# Mutating a minibinder against a Prevotella bivia transcriptional regulator

The target was a transcriptional regulator from Prevotella bivia.

Target sequence, possibly a single domain: MLYDKEIIYVLLEAGSEGLSAKKISRHVHNSRNTLFNPISFNDVYREVKSYLRTNSRTELSIIKKIGKGLYCINNNVNDSRQLLFEFKDAITSESKSNGDELLLKLF

Starting binder: MREELEALPGMSPSEQVRSLRRIMRAHRRFVRRLNRSGGLAGIEREMKEAENQRTHDGLKALLRRAEAAQ

Modelled complex:
């Protein structure tokens, strides 16, 4: 929920090779972390692990656990190209909004 | 660092210049550390680079304004 868009996007970019929870968390943390509004990596990691566990429980889940602690998008139930397009768009909109507001309020 | 940024309006121009130079150095170190992490890819990297550039440009504009007011 909290980082679902970033998690899905980075898994779509990684493709079938997948990523570990820790690597996913580093991507999410780097995306969200800023000098002026820092976030904790450990908090991100806890949330990412929870999201992955909850959303990889069945063969119909959006995420697939592929072994050796790796996760990927479940292509059996998803059109990965359409998902990538939708999540790219959503992430772009959020990032654009966040960066400008802090500096515009000064002076 | 947010707190230092928010304190700028109450500072003299000379204090603002010193503070903005510290903030810009911290931002440069933040960007360098981010680039070394290797944990951004594709569109996320492009968006973060654009965000970092906008932050840099905004800080630079504030610094130029404070320098002119000294």
């Amino acid at each position: 929920m909290l980082y679902d868009k970033e998690i899905i996007y980075v898994l779509l970019e990684a493709g079938s090779e997948g990523l570990s929870a820790k690597k996913i968390s580093r991507h999410v943390h780097n995306s969200r972390n800023t000098l002026f509004n820092p976030i904790s990596f450990n908090d991100v990691y806890r949330e990412v692990k929870s999201y992955l566990r909850t959303n990889s429980r069945t063969e119909l889940s959006i995420i697939k656990k592929i072994g050796k602690g790796l996760y990927c998008i479940n292509n059996n139930v998803n059109d990965s190209r359409q998902l990538l397009f939708e999540f790219k768009d959503a992430i772009t909109s959020e990032s654009k909004s966040n960066g400008d507001e802090l500096l515009l309020k000064l002076f | 660092m947010r707190e230092e940024l928010e304190a700028l309006p109450g500072m003299s121009p000379s204090e603002q210049v010193r503070s903005l130079r510290r903030i810009m150095r911290a931002h440069r170190r933040f960007v360098r550390r981010l680039n070394r992490s290797g944990g951004l890819a594709g569109i996320e990297r492009e968006m973060k680079e654009a965000e970092n550039q906008r932050t840099h440009d905004g800080l630079k504009a504030l610094l130029r304004r404070a320098e002119a007011a000294q």

All structures and binding changes here were computed, and none was checked by experiment.

## R2→S + G39→M

Modeling suggested that, upon R2→S + G39→M, the starting binder lost a great deal of affinity. Its R2 had lain against target F36 and hydrogen-bonded to target N37, while the backbone of loop residue G39 had bonded to target H27 and N30. The mutant could not be placed reliably, so its contacts were unknown. The loop may have needed the conformational freedom of glycine, but neither mutation was tested alone.

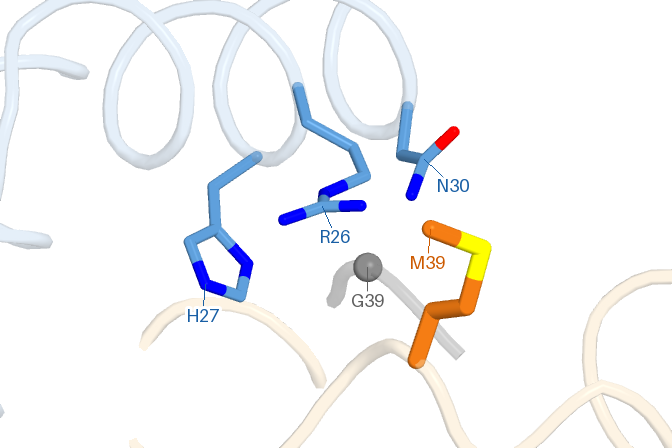
G39→M near target R26, H27 and N30, with the old residue in gray, the new in orange and the target's in blue. In every panel, a dashed line is a polar contact in that particular model; some don't hold up in repeat predictions, and the text doesn't count them.

## S37→E

Basically, S37→E pushed predicted binding downward. The binder's loop serine had hydrogen-bonded to target N30, which the longer glutamate only grazed. A backbone bond to N30 also shifted from binder G39 to G38, suggesting that the loop had settled differently. The starting design remained the current lead.

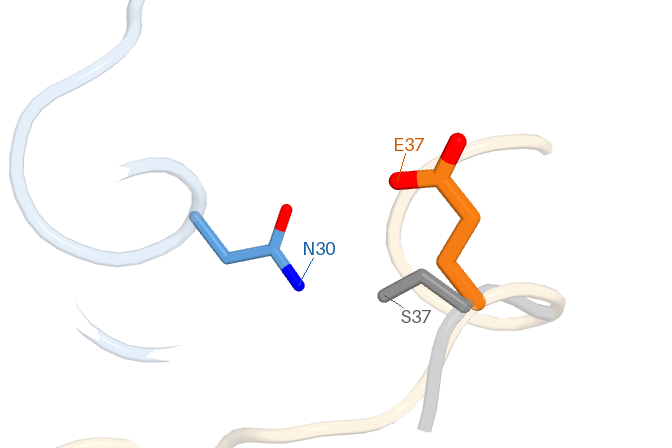
S37→E beside target N30.

## M1→F + L8→V

With M1→F + L8→V adopted, the target was expected to be held more weakly. Phenylalanine at the binder's N-terminus covered target L35 and F36 as methionine had, and position 8 in helix 1 had no lasting contact either way. Binder G39 lost its bond to target N30, though nothing at the mutated sites explained why. Both mutations were dropped.

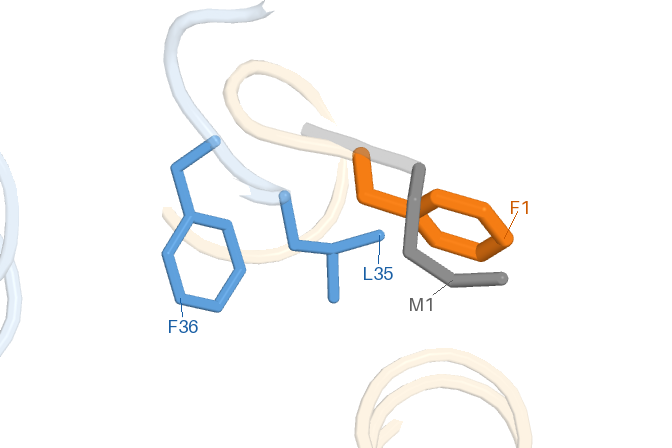
M1→F with target L35 and F36.

## L40→A + L59→F

Under L40→A + L59→F, computed affinity moved sharply downward. Binder L40 had rested against target N30 and S31, whereas alanine merely brushed target H27. In helix 3, F59 kept leucine's contact with target F36, but binder L5, G39 and T55 lost interactions with target L102, N30 and F36, respectively. Either a hollow in the loop or extra bulk near F36 could have unsettled the fit, and the pair was discarded.

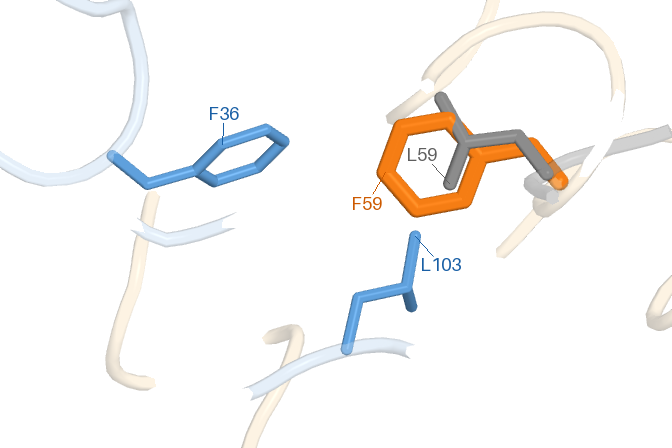
L59→F with target F36 and L103.

## R2→V + Q16→E

The bottom line on R2→V + Q16→E was poorer predicted binding, leaving the current lead unchanged. Valine touched target F36 and L102 but could not replace arginine's hydrogen bond to target N37. In helix 2, Q16 had leaned on target F107, while glutamate found no stable partner. The bond from binder G39 to target N30 disappeared as well.

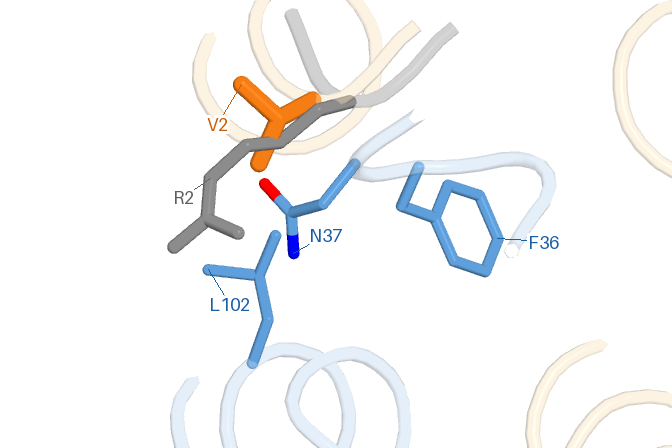
R2→V among target F36, N37 and L102.

## S37→E + E44→L

Modeling suggested that, upon S37→E + E44→L, the binder gained affinity, and this candidate became the current lead. In helix 3, E44 had contacted only target Y9; leucine also reached target S31 and I91. E37 gave up serine's bond to target N30 and skimmed target R26, while the backbones of binder G38 and L40 gained bonds to target N30 and H27, respectively.

Since S37→E alone had been unfavorable, the credit pointed to E44→L. Leucine probably suited the nonpolar surfaces of target Y9 and I91 better than a carboxylate, which is costly to strip of water.

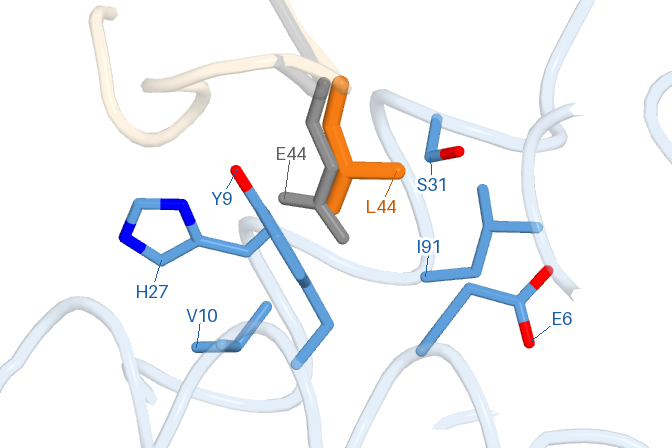
E44→L among target E6, Y9, V10, H27, S31 and I91.

## A41→P + M47→R

In essence, A41→P + M47→R pushed modeled binding upward, and both were carried forward. Loop residue A41 had hardly reached target Y9 and H27, whereas proline sat against target V10 and H27. In helix 3, arginine kept methionine's contacts with target I91 and S95, lost T92, and added salt bridges to target E6 and E94 and a hydrogen bond to target S31. It also came near the like charge of target R32. A stiffer loop, the charge pairing or both could have helped.

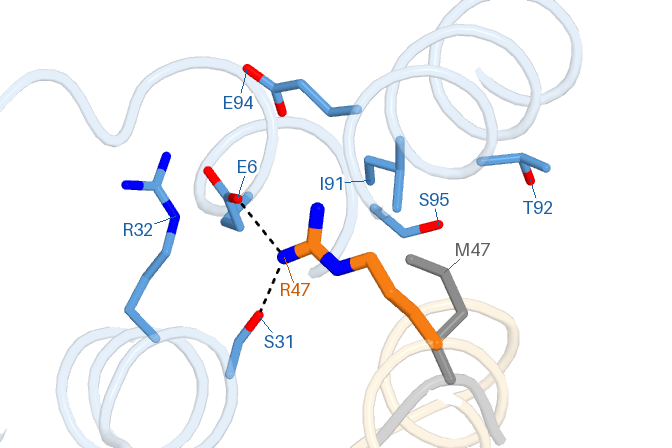
M47→R with target E6, S31, R32, I91, T92, E94 and S95.

## M1→F + L5→I

Had M1→F + L5→I been adopted, the predicted hold on the target would have been weaker. F1 again preserved the contacts with target L35 and F36. In helix 1, isoleucine retained target F36 and L106 but lost L103, perhaps because it branches closer to the backbone than leucine. M1→F had already appeared in an unfavorable pair, so the cost could not be pinned on position 5.

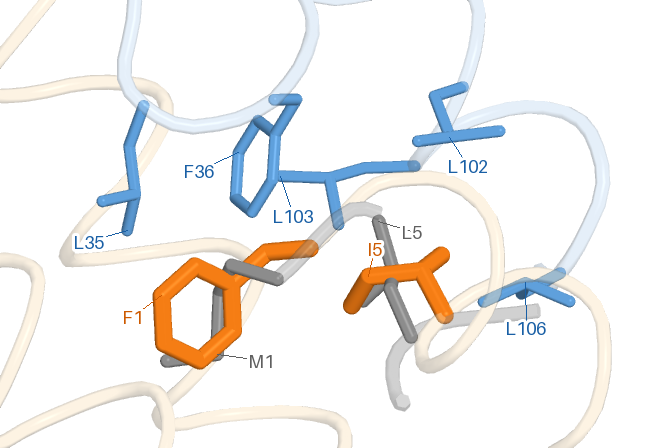
L5→I and M1→F with target L35, F36, L102, L103 and L106.

## F30→Y + R65→K

Under F30→Y + R65→K, predicted affinity hardly moved, and the current lead stood. In helix 2, F30 had spread across target N33, T34 and L35; tyrosine instead hydrogen-bonded to the N33 backbone. In helix 3, lysine met target F107 more fully than arginine had. Binder T55 gained a bond to target D100, and binder A26 left target L35. Gains and losses may have canceled.

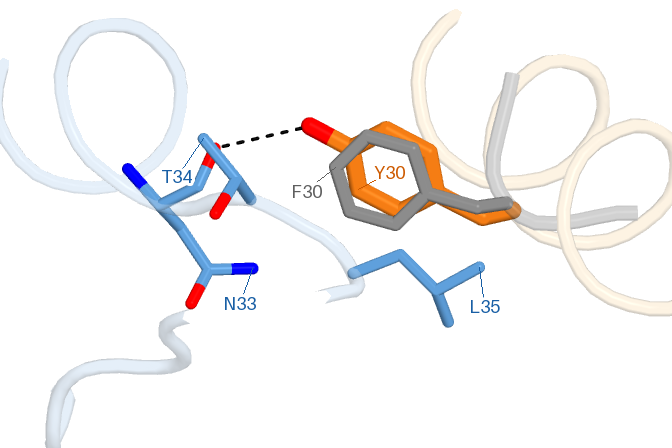
F30→Y beside target N33, T34 and L35.

## G39→S + R47→D

For G39→S + R47→D, the computed verdict was poorer binding, and neither was kept. Serine lost glycine's backbone bond to target N30. Aspartate touched target I91 but made none of arginine's polar interactions, and binder I43 and L44 lost contact with target I91 and E6, respectively. A short acid seemed a poor match for target E6 and E94, although the loop mutation could also have been responsible.

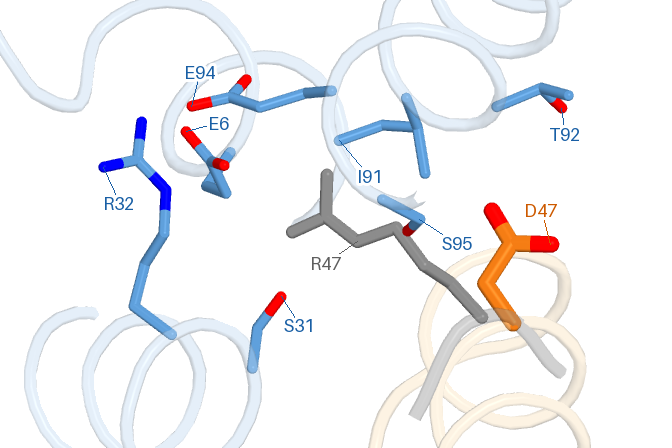
R47→D with target E6, S31, R32, I91, T92, E94 and S95.

## L34→M + R47→M

Modeling suggested that, upon L34→M + R47→M, the binder roughly retained its affinity, so the current lead stayed. In helix 2, M34 lay against target N30 as leucine had. M47 exchanged arginine's polar network for simple contact with target I91 and T92, and the backbone of binder E37 gained a bond to target N30. Either the salt bridges were worth little overall or M34 compensated, which cautioned against crediting arginine alone for the earlier gain.

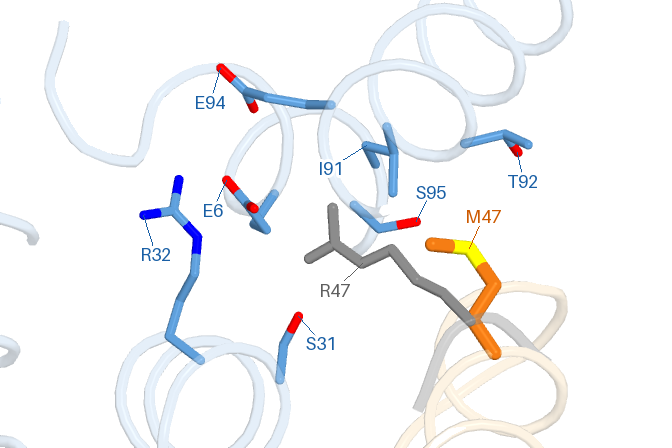
R47→M with target E6, S31, R32, I91, T92, E94 and S95.

## E37→D + L44→F

Put simply, E37→D + L44→F pushed predicted binding steeply downward, and the pair was dropped. D37 only grazed target R26 and N30, but E37 had made little contact too. Phenylalanine kept target E6, Y9 and I91 and added V10 and S31, while binder P41 lost target V10. The ring may have crowded its neighbor; at any rate, touching more residues did not ensure a better candidate.

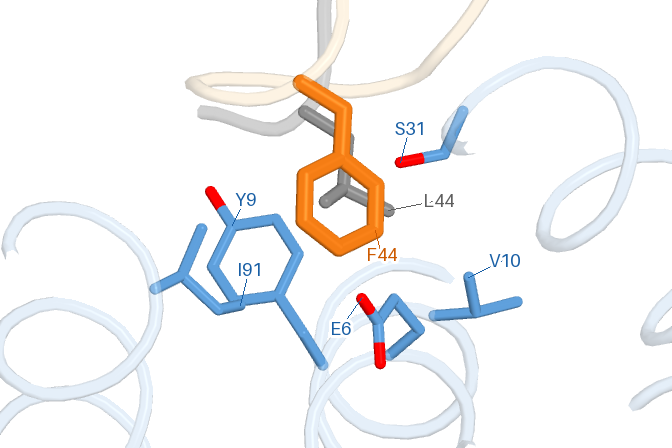
L44→F among target E6, Y9, V10, S31 and I91.

## L34→I

With L34→I adopted, the target was predicted to be held more tightly, and this became the current lead. Both isomers rested against target N30. The backbone of binder E37 gained a bond to that residue, while binder A26 lost target L35. Isoleucine's shape may have seated the adjoining loop better, though the contacts did not fully explain the gain.

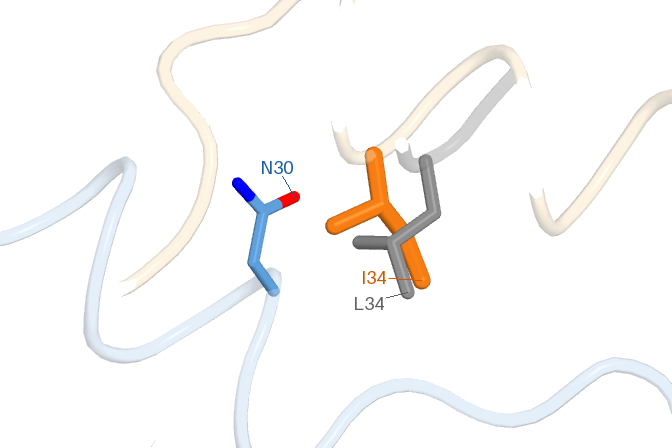
L34→I beside target N30.

## I34→R + A61→E

Under I34→R + A61→E, modeled affinity moved downward, and neither was retained. Arginine traded isoleucine's close contact with target N30 for glancing ones with target H29, N30 and N33. Binder E37 lost the salt bridge to target R26 that it made in the current lead, and both E37 and G39 lost backbone bonds to target N30. Position 61 in helix 3 had no stable contact before or after, making position 34 the likelier, though unproven, cause.

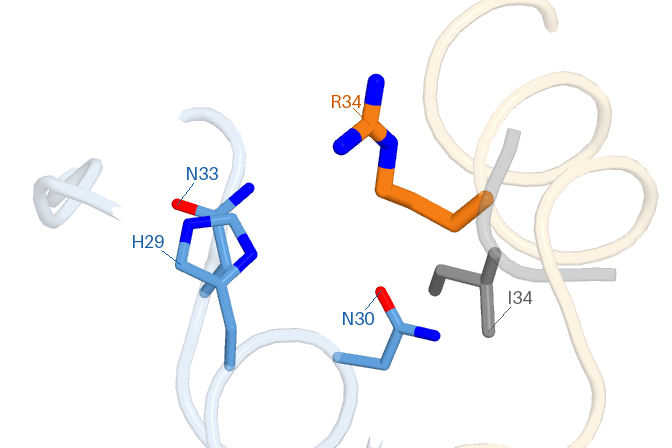
I34→R with target H29, N30 and N33.

## H27→Y + T55→N

The upshot of H27→Y + T55→N in the binder was poorer predicted binding. Tyrosine in helix 2 kept histidine's contact with target L35 and added F36. Position 55 stayed peripheral, brushing target F36 and D100 before, and F36, G99 and L103 after. Binder K48 even gained contact with target S31. These contacts did not account for the decline, and the candidate was set aside.

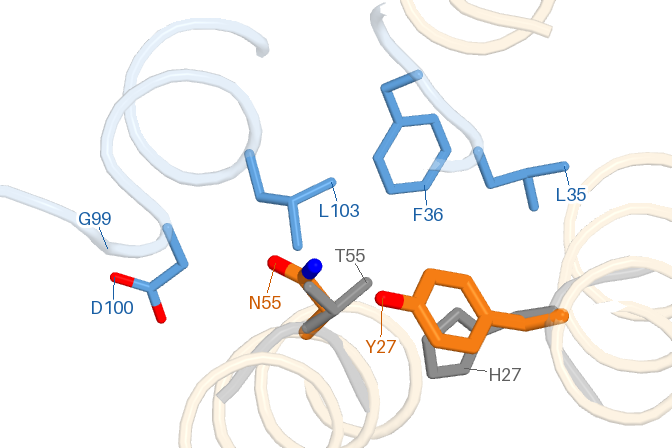
T55→N and H27→Y with target L35, F36, G99, D100 and L103.

## I34→T + R54→K

Modeling suggested that, upon I34→T + R54→K, the binder lost affinity, so neither went forward. In helix 3, R54 had only skimmed target K96, whereas lysine formed a salt bridge with target D100. Threonine still met target N30, and binder L5 gained target L102, but binder K48 lost its bond to the backbone of target S31. Threonine branches like isoleucine but is smaller and polar, hinting that position 34 needed nonpolar bulk.

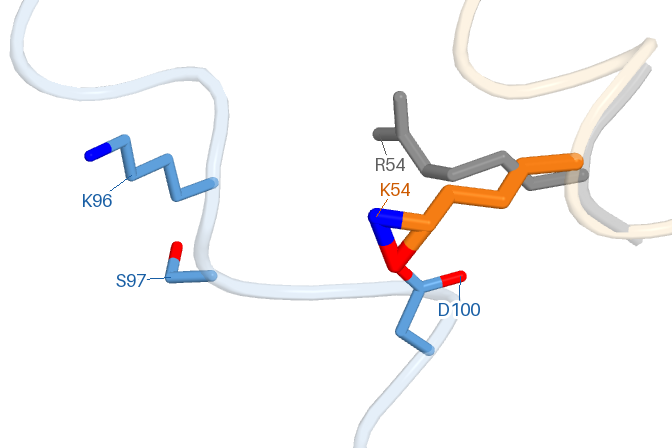
R54→K with target K96, S97 and D100.

## I34→D + G58→A

Basically, I34→D + G58→A pushed computed binding far downward, and both were dropped. Aspartate scarcely reached target N30, and alanine in helix 3 grazed target L106 where glycine had no lasting contact. Binder P41, L44 and T55 picked up contacts, but E37, G39 and R47 lost polar links to target R26, N30 and S31, respectively. Charge at position 34 again accompanied lost loop bonds, though A58 may have contributed.

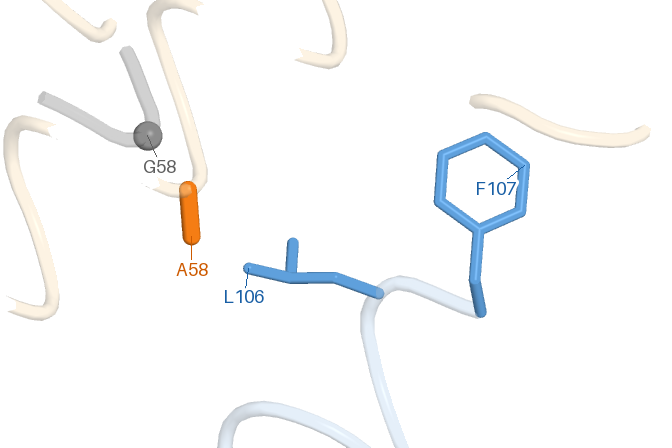
G58→A near target L106 and F107.

## P41→M

Had P41→M been adopted, the modeled grip on the target would have been weaker. Methionine kept proline's contacts with target V10, E13 and H27 and added A14. Binder A26, L44 and T55 gained contacts too, but E37 lost its backbone bond to target N30, and L44 left target E6. This single mutation suggested that proline's compact, rigid ring mattered more than extra reach.

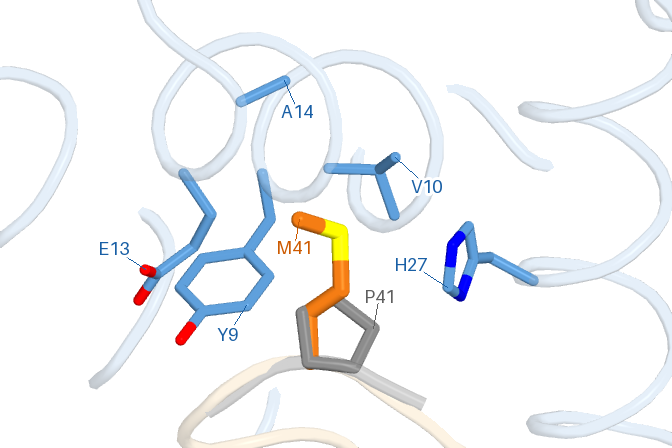
P41→M among target Y9, V10, E13, A14 and H27.

## S37→E + E44→L + A41→P + M47→R + L34→I

The best design overall carried these five mutations and was predicted to bind far better than the start, with a confidently modeled interface.

Final binder: MREELEALPGMSPSEQVRSLRRIMRAHRRFVRRINREGGLPGILRERKEAENQRTHDGLKALLRRAEAAQ

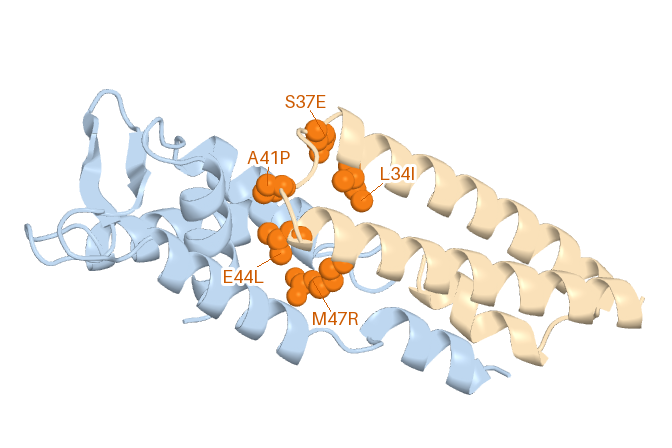
The final complex, with the target in pale blue, the binder in pale orange and the side chains that differ from the start as orange spheres.

Against target Y9, H27, N30 and I91, the predictions favored a closely fitted loop flanked by medium-sized aliphatic side chains. The evidence was clearest for binder L44 over glutamate, I34 over leucine and P41 over methionine. Around them, binder L40 and I43 supplied nonpolar contact, the E37 and G39 backbones bonded to target N30, and binder K48 bonded to the target backbone. Binder E37 and R47 paired with target R26 and E6, respectively, although neither charge was shown to help by itself.

Around target L35 and F36, the predictions favored keeping the original, largely nonpolar cover of binder M1, L5, I23, H27, F30 and L59, with R2 bonding to target N37 and L62 meeting target F107.

They disfavored, mostly on the evidence of paired mutations, polar or charged residues at binder position 34, replacing G39 or R2, trimming L40, an acid at 47, and larger aromatic side chains at 1, 27, 44 or 59. Added contacts alone were a poor guide to predicted affinity.